# Substitutions in an antibody Fv directed at the secretin TraK

A lysine on a strand near the C-terminus places a positive charge in a site otherwise rich in valine, leucine and proline. The site belongs to TraK, a type-F conjugative transfer system secretin from an unclassified Endozoicomonas, and the sequence used may cover only one domain.

Target sequence: MNKTHVVSVCLYCSLTLAAAPVKLQVSPGQQQPVTLSRLHLNRIVTPFAAPQIRTIDQADIRIEGSVIYLSSQQEKPFVVYITPHDNESHALSLLVTPLDVPPKEIQLSLSKQWQQKNQP

Starting Fv: VH: QVQLQQSGAEVKKPGESLKISCKGSGYTFTLSAIGWVRQMPGKGLEWMGIILLPDSDIRYSPSFQGQVTISADKSISTAYMQWSSLKASDTAMYYCARRAIEYDSSSGAHYLSDKPIWGQGTMVTVSS VL: DIQMTQSPSTLSASVGDRVTITCRASQSIRNRLAWYQQKPGKAPKLLIYQASKLESGVPSRFSGSESGTEFTLTISSLQPDDFATYYCQQLLLSPYTFGQGTKLEIK

A model of the two together, with the target as the first chain:
Amino acid sequence: MNKTHVVSVCLYCSLTLAAAPVKLQVSPGQQQPVTLSRLHLNRIVTPFAAPQIRTIDQADIRIEGSVIYLSSQQEKPFVVYITPHDNESHALSLLVTPLDVPPKEIQLSLSKQWQQKNQP
Amino acid sequence: QVQLQQSGAEVKKPGESLKISCKGSGYTFTLSAIGWVRQMPGKGLEWMGIILLPDSDIRYSPSFQGQVTISADKSISTAYMQWSSLKASDTAMYYCARRAIEYDSSSGAHYLSDKPIWGQGTMVTVSS
Amino acid sequence: DIQMTQSPSTLSASVGDRVTITCRASQSIRNRLAWYQQKPGKAPKLLIYQASKLESGVPSRFSGSESGTEFTLTISSLQPDDFATYYCQQLLLSPYTFGQGTKLEIK
Repeated sequence: MNKTHVVSVCLYCSLTLAAAPVKLQVSPGQQQPVTLSRLHLNRIVTPFAAPQIRTIDQADIRIEGSVIYLSSQQEKPFVVYITPHDNESHALSLLVTPLDVPPKEIQLSLSKQWQQKNQP
Repeated sequence: QVQLQQSGAEVKKPGESLKISCKGSGYTFTLSAIGWVRQMPGKGLEWMGIILLPDSDIRYSPSFQGQVTISADKSISTAYMQWSSLKASDTAMYYCARRAIEYDSSSGAHYLSDKPIWGQGTMVTVSS
Repeated sequence: DIQMTQSPSTLSASVGDRVTITCRASQSIRNRLAWYQQKPGKAPKLLIYQASKLESGVPSRFSGSESGTEFTLTISSLQPDDFATYYCQQLLLSPYTFGQGTKLEIK
């Protein structure tokens, strides 16, 4: 078996599908409970084009467009704040309970009720 | 007292739809998970799937993926299992079981309880 | 996925006997194992949790132990009420699989 076949098998394995996304409607000012994998990288799709995030120092974070990749081996619940481009008055608040579960994708959207109250 | 009350026995024909329920009481429903277990007549226990209630995250056993739908209505503390088209092979007893999300003060961690609480079961019979 | 292999599938014994039932996990599950007793038409009853801890109200003749990935349920002196089917379940990672069951019958 040559080295190119081994590389191809590894690339094929990396294309396995993730678990179905969890879709949540959230409102600024209300804390949303979530569960995330303590064992794996999690993917948070935000409703913001350029989100900012504030959370504990032990979390590893990468932002790519509207998406936050987050991992932590922390077993304690922790809070994640997600804001649109340094506007803390519209922060989304997630209360994360880490559990021993497979990788998760969370898809966040703003509730229509909050959007109507805050329209110009 | 922590209790899980399941819906009553069902007699159905092949091809019919069905939704059975599991209502939790005596605890904070959203700080838990509800799992489902099948037992075909004379057979063992088979784990089907679970819903994590804080965010309604659903995980299925591979054997049941695409065969059933698990859901919940947090406002009435109720979890559901449903079939879009029943088969005779769906004849079985169906149990729900609750695992609390517990806090261990010594470790500072939350975990799913190792002491599930079981509902009484719902018998589903599917025959021509 | 974690497979739980339970043995024996059927066990015949007499009142007063010491009996053992074994479950083997296909990988480490730490102590995250439950033992259940089930009688016909009833939900499983929790006997042992975390491999070795006795549930409240369960007689002290029931005990659980672990060695690596092997878990054992022991009934030290079998009583008439103990004739039932027994299951193990791993509670570490989904899918939270059961052993195949052991039917304990009167000899």

All structures and binding outcomes here are computational estimates, and none has been measured. Numbering runs sequentially along each chain. Each step modifies the best design so far, called the working design, and is compared with it.

## Step 1: heavy-chain G108K

Lysine replaces Gly108 in CDR-H3. The starting Fv cannot be placed reliably on TraK, so the glycine has no assignable contacts. Following G108K, the Fv is predicted to bind more strongly. Lys108 rests against target Glu75, and the opposite charges may help position the loop, although no salt bridge is modelled. The substitution is kept.

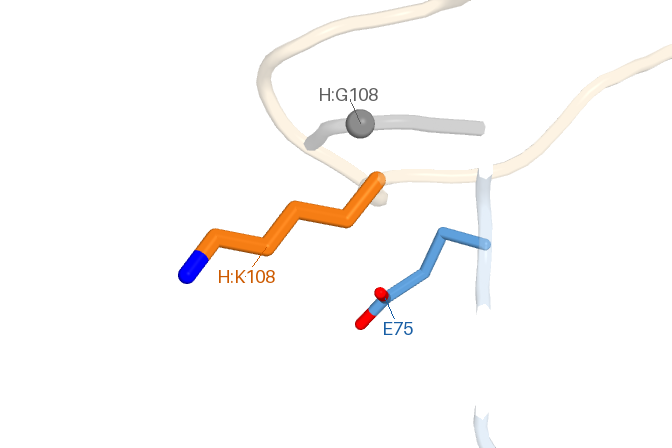
Heavy-chain G108K beside target Glu75, with the old binder laid onto the new pose, the old side chain gray, the new one orange and the target blue. In every panel, a dashed line is a polar contact in that particular model; the description keeps to bonds found in a majority of the models.

## Step 2: heavy-chain H110Y+L112I

In CDR-H3, His110 hydrogen-bonds to the backbone of target Glu75 and contacts Pro77 and Thr97, while heavy-chain Leu112 grazes target Leu99. After H110Y+L112I, the predicted affinity is much higher, and both substitutions are carried forward.

Tyr110 lies across target Pro77, Thr97 and Leu99 and forms a backbone-to-backbone hydrogen bond with Asp100. Heavy-chain Ile112 settles against target Leu99. Heavy-chain Tyr103 and the Lys108 backbone gain hydrogen bonds to target Glu75 and Arg38, respectively, and light-chain Leu93 meets target Pro102. Fuller coverage of this largely nonpolar patch probably helps, but neither substitution can be credited alone.

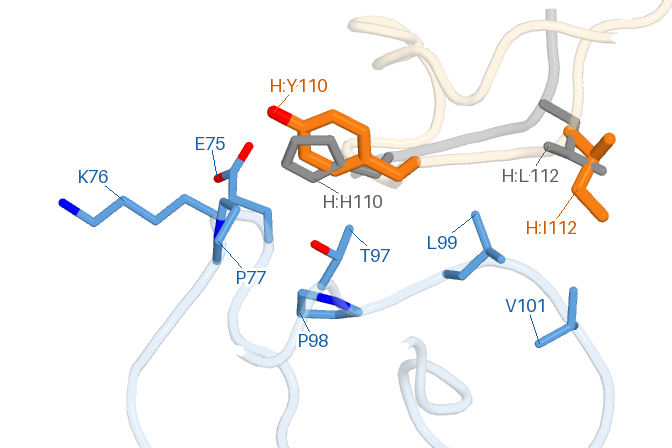
Heavy-chain H110Y+L112I with target Glu75, Pro77, Thr97 and Leu99.

## Step 3: heavy-chain P54N

Pro54 in CDR-H2, which sits against target Thr35, becomes asparagine. The predicted verdict on P54N is a greatly impaired binder, so proline stays.

Asn54 hydrogen-bonds to target Thr35, but the pose shifts. Despite new packing elsewhere, heavy-chain Asp55 leaves target Leu24, and the hydrogen bonds just gained by heavy-chain Tyr103 and Lys108 disappear. A nonpolar side chain may suit this spot better than one that needs a hydrogen-bond partner.

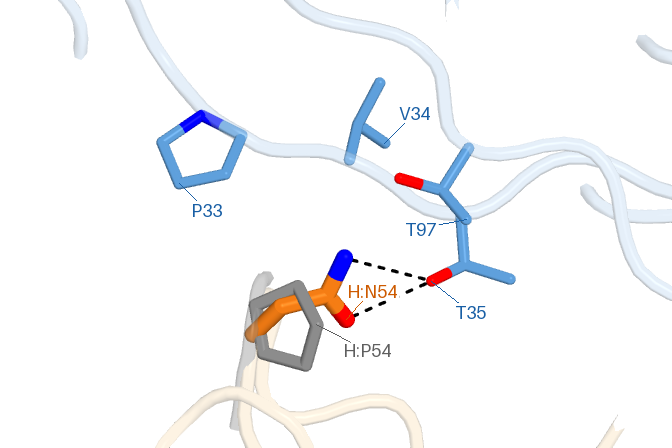
Heavy-chain P54N with target Pro33, Val34, Thr35 and Thr97.

## Step 4: heavy-chain L52R

Arginine replaces Leu52, a CDR-H2 residue in light contact with target Thr35, Leu99 and Lys104. With L52R, the modelled Fv holds the target far less firmly, and the substitution is dropped. No reliable pose remains. A long, positive side chain may crowd the interface and repel target Lys104.

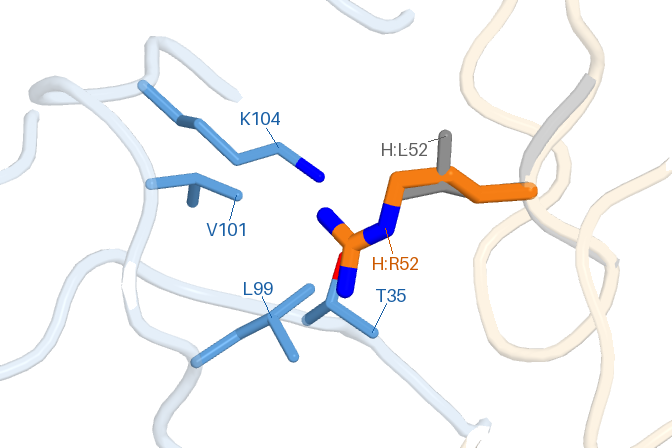
Heavy-chain L52R laid onto the earlier pose, near target Thr35, Leu99 and Lys104.

## Step 5: heavy-chain D55A

Asp55 in CDR-H2 becomes alanine. The aspartate contacts target Val22, Leu24 and Val34, hydrogen-bonds to the backbone and side chain of Thr35, and forms a salt bridge with Lys104. Should D55A be adopted, the target is expected to be held much more weakly, so Asp55 is retained. The variant cannot be placed with confidence, probably because a methyl group supplies none of the carboxylate's polar bonds.

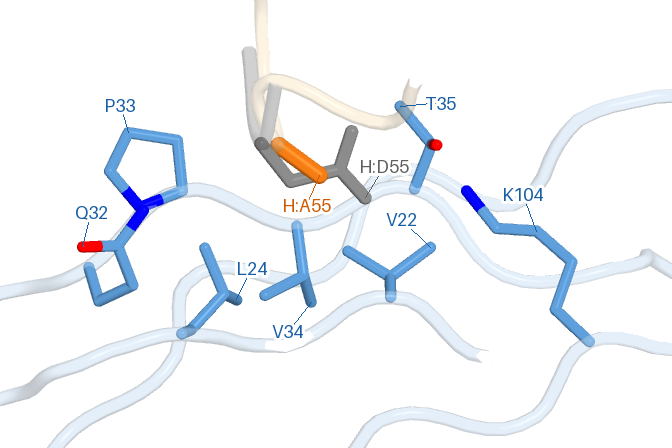
Heavy-chain D55A laid onto the earlier pose, near target Val22, Leu24, Thr35 and Lys104.

## Step 6: heavy-chain Y111Q

Glutamine replaces Tyr111, which only brushes target Leu99 and Asp100. Following Y111Q, the Fv is predicted to bind more strongly, and it becomes the working design.

Gln111 itself merely skims target Leu99. Heavy-chain Asp55 and Ile101 gain packing against target Thr35 and Leu99, respectively, and the heavy-chain Tyr110 backbone switches partners from target Asp100 to Glu75. Heavy-chain Tyr103 and Lys108 lose their hydrogen bonds. The benefit appears indirect, perhaps because the loop resettles without the bulky ring.

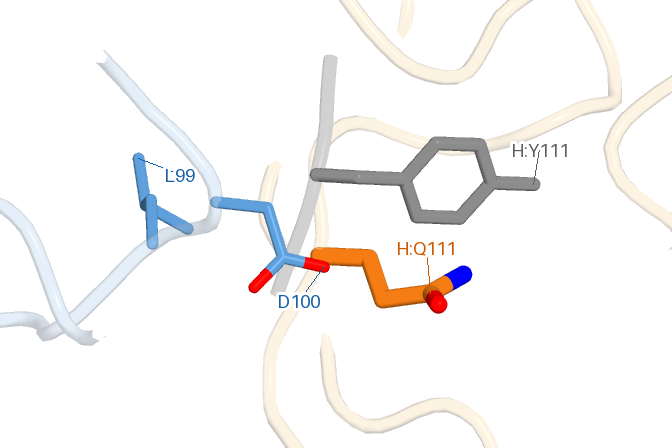
Heavy-chain Y111Q with target Leu99 and Asp100.

## Step 7: heavy-chain D55Y

Tyrosine replaces Asp55, which links target Thr35 and Lys104 while lying against Val22, Leu24 and Val34. After D55Y, the computed affinity is much lower, and the working design stands. No dependable pose emerges. The neutral ring cannot form the salt bridge and is probably too large for the space.

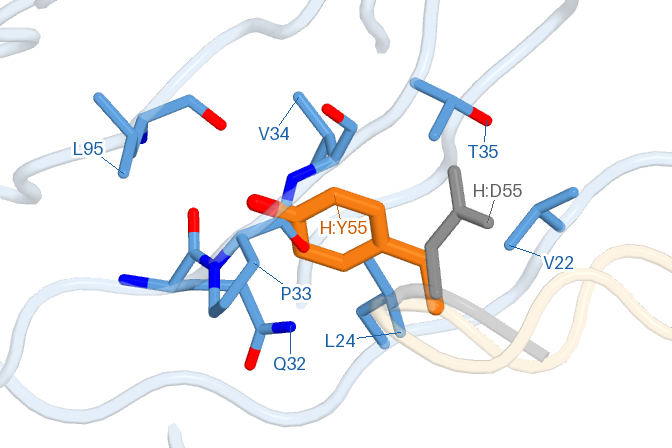
Heavy-chain D55Y laid onto the earlier pose, near target Val22, Leu24, Val34 and Thr35.

## Step 8: heavy-chain R59I+Y110M

Arg59 in CDR-H2 holds its positive charge close to target Lys104. Heavy-chain Tyr110 contacts target Lys76, Pro77 and Thr97, with backbone hydrogen bonds to Arg38 and Glu75. The predicted verdict on R59I+Y110M is an improved binder, and both substitutions are kept.

Ile59 meets target Val101, while heavy-chain Met110 preserves the tyrosine's packing and the Glu75 bond. Heavy-chain Leu52 closes on target Thr35. Target Asp100 gains contact with light-chain Leu93 but loses a salt bridge with light-chain Arg32. Relief of charge repulsion is a plausible contributor, though the two substitutions are not tested separately.

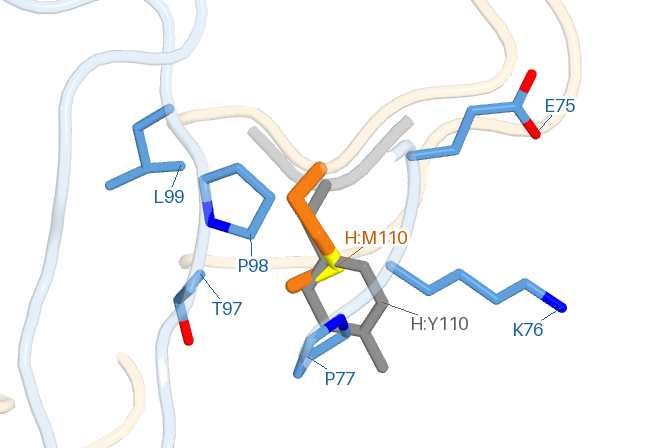
Heavy-chain Y110M with target Glu75, Lys76, Pro77 and Thr97.

## Step 9: heavy-chain M110T+I112L

Met110 covers target Lys76, Pro77 and Thr97 and pairs with the Glu75 backbone, while heavy-chain Ile112 contacts target Leu99. With M110T+I112L, the modelled Fv holds the target about as firmly, and the pair is not adopted.

Thr110 loses that packing but keeps the backbone pairing, adding hydrogen bonds to target Arg38 and the Glu75 backbone. Heavy-chain Leu112 only grazes target Leu99, which also loses its packing with heavy-chain Ile101. The polar gains may offset the nonpolar losses.

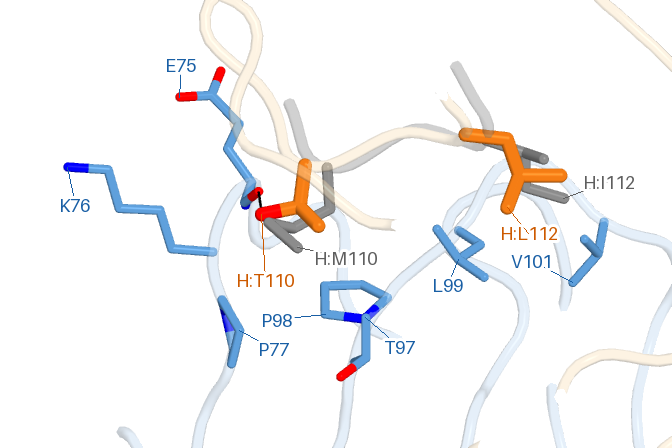
Heavy-chain M110T+I112L with target Glu75, Pro77, Thr97 and Leu99.

## Step 10: light-chain Y96F

Tyr96 in CDR-L3, in marginal contact with target Asp100, loses its hydroxyl. Should Y96F be adopted, the target is expected to be held about equally tightly. Phe96 makes no consistent target contact, suggesting that the hydroxyl contributes little at this edge of the interface. The working design keeps tyrosine.

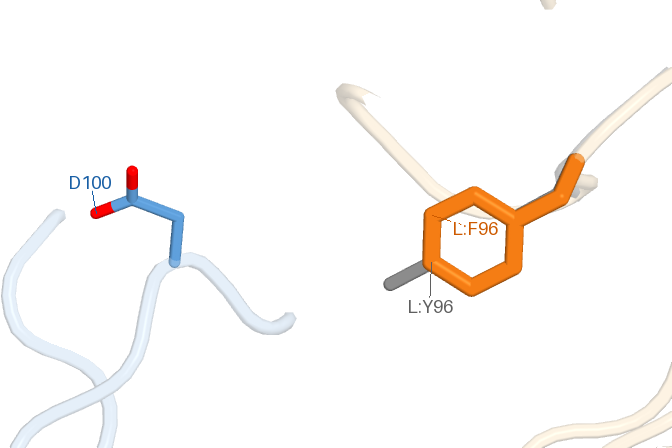
Light-chain Y96F with target Asp100.

## Step 11: heavy-chain I112L

Ile112, which rests on target Leu99, now returns to leucine on its own. Following I112L, the Fv is predicted to bind about as strongly as before, and isoleucine stays. The Leu99 contact loosens, while heavy-chain Tyr103 and Lys108 both engage target Glu75. Either branched nonpolar side chain seems adequate in this background.

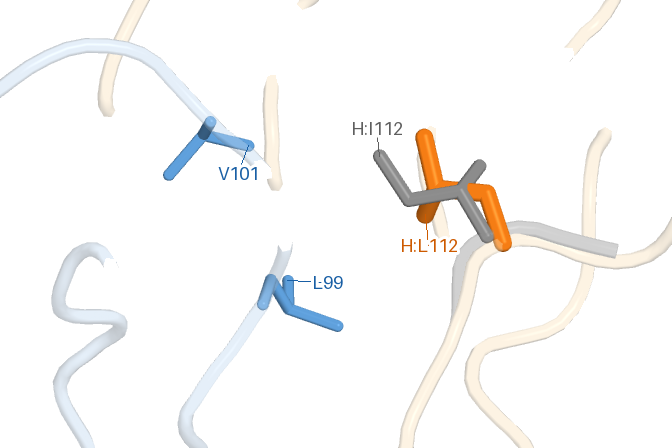
Heavy-chain I112L with target Leu99 and Val101.

## Step 12: heavy-chain P54I+Y103D

Heavy-chain Pro54 and Tyr103 lie against target Thr35 and Lys76, respectively. After P54I+Y103D, the predicted affinity is about the same, and neither substitution is carried forward.

Ile54 spreads over target Pro33, Val34, Thr35 and Thr97. Heavy-chain Asp103 forms a salt bridge with target Lys76, which loses contact with heavy-chain Met110. The contacts do not explain why this apparently richer interface brings no gain.

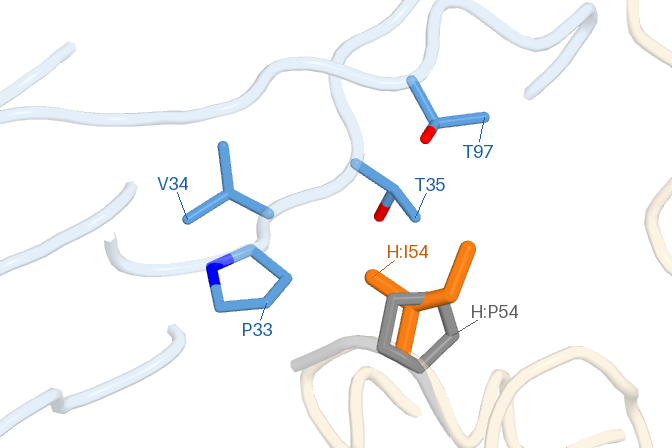
Heavy-chain P54I with target Pro33, Val34, Thr35 and Thr97.

## Step 13: heavy-chain L52P+M110L

Leu52 contacts target Thr35, and heavy-chain Met110 engages target Glu75, Lys76, Pro77 and Thr97. The predicted verdict on L52P+M110L is a severely impaired binder, and the pair is discarded. The variant has no reliable pose. Proline may distort the CDR-H2 backbone, or branched leucine may fit poorly at position 110, but the effects cannot be separated.

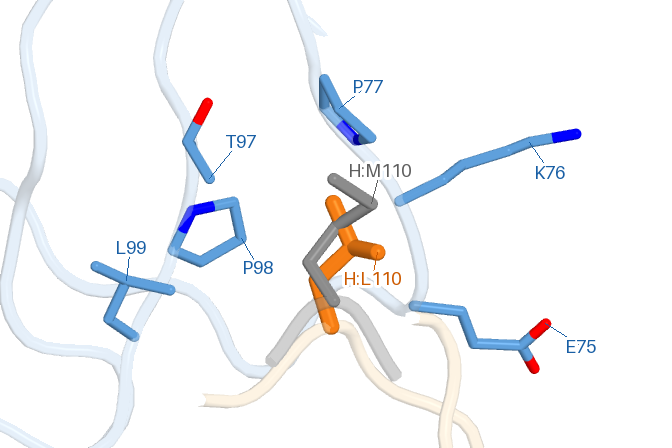
Heavy-chain M110L with target Glu75, Lys76, Pro77 and Thr97.

## Step 14: heavy-chain D55T

Threonine replaces Asp55, the polar partner of target Thr35 and Lys104. With D55T, the modelled Fv holds the target far less firmly, so aspartate remains. The complex cannot be placed confidently. Threonine is similar in size and can hydrogen-bond, so this result, alongside alanine and tyrosine, points to a need for the carboxylate itself.

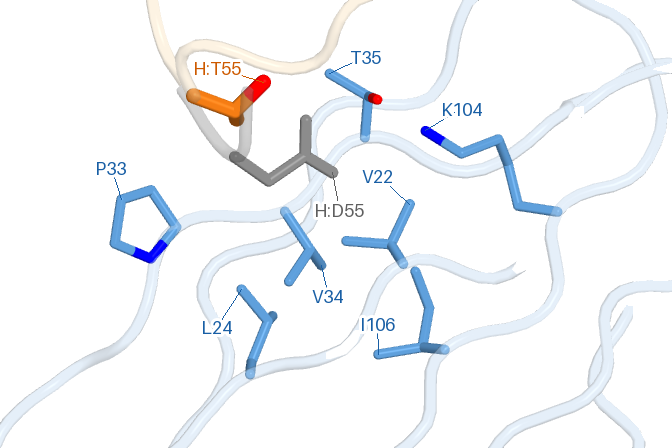
Heavy-chain D55T with target Val22, Leu24, Thr35 and Lys104.

## Step 15: heavy-chain L52G

Glycine replaces Leu52, removing the side chain that touches target Thr35. Should L52G be adopted, the target is expected to be held much more weakly, so leucine is kept.

Gly52 makes no stable target contact, and heavy-chain Asp55, Ile59 and Ile101 lose packing against target Thr35, Val101 and Leu99, respectively. Leucine probably braces its neighbours, a role that arginine and proline would also fill poorly.

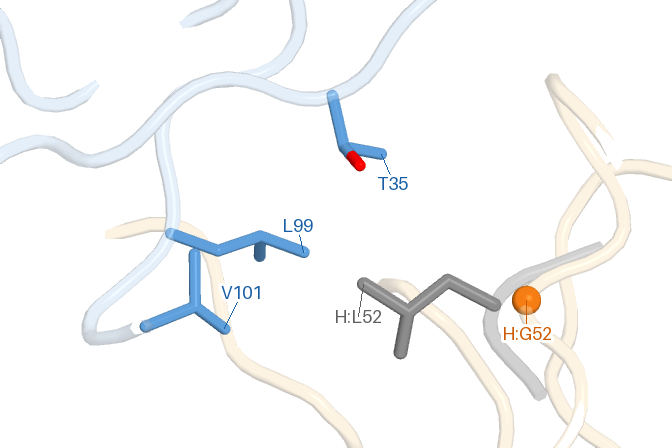
Heavy-chain L52G with target Thr35, Leu99 and Val101.

## Heavy-chain R59I+G108K+H110M+Y111Q+L112I

The best design overall is the one reached in step 8. It is predicted to bind far more strongly than the starting Fv, with a confidently modelled interface and an unchanged light chain.

Final Fv: VH: QVQLQQSGAEVKKPGESLKISCKGSGYTFTLSAIGWVRQMPGKGLEWMGIILLPDSDIIYSPSFQGQVTISADKSISTAYMQWSSLKASDTAMYYCARRAIEYDSSSKAMQISDKPIWGQGTMVTVSS VL: DIQMTQSPSTLSASVGDRVTITCRASQSIRNRLAWYQQKPGKAPKLLIYQASKLESGVPSRFSGSESGTEFTLTISSLQPDDFATYYCQQLLLSPYTFGQGTKLEIK

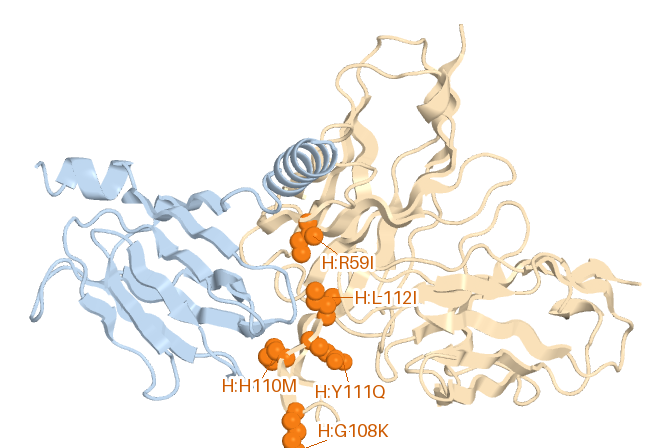
The final complex, with the target pale blue, the binder pale orange and side chains that differ from the start as orange spheres.

## What TraK wants from a binder

The predictions favor an interface carried by CDR-H2 and CDR-H3, with little from the light chain. The clearest requirement is aspartate at heavy-chain position 55, bonded to target Thr35 and Lys104, with heavy-chain Asp57 supplying a second salt bridge to that lysine. Nearby heavy-chain positions favor nonpolar residues: leucine at 52, proline at 54 (isoleucine is tolerated alongside Y103D) and, on evidence from a paired substitution, isoleucine at 59.

In CDR-H3, the favored design has lysine rather than glycine at 108 and glutamine rather than tyrosine at 111. Heavy-chain Ile101 and either isoleucine or leucine at 112 face target Leu99. Heavy-chain position 110 pairs with the target Glu75 backbone and accommodates either methionine's packing or threonine's hydrogen bonding.

On the heavy chain, the predictions argue against removing the Asp55 carboxylate, putting asparagine at 54, stripping away the Leu52 side chain or bringing positive charge close to target Lys104.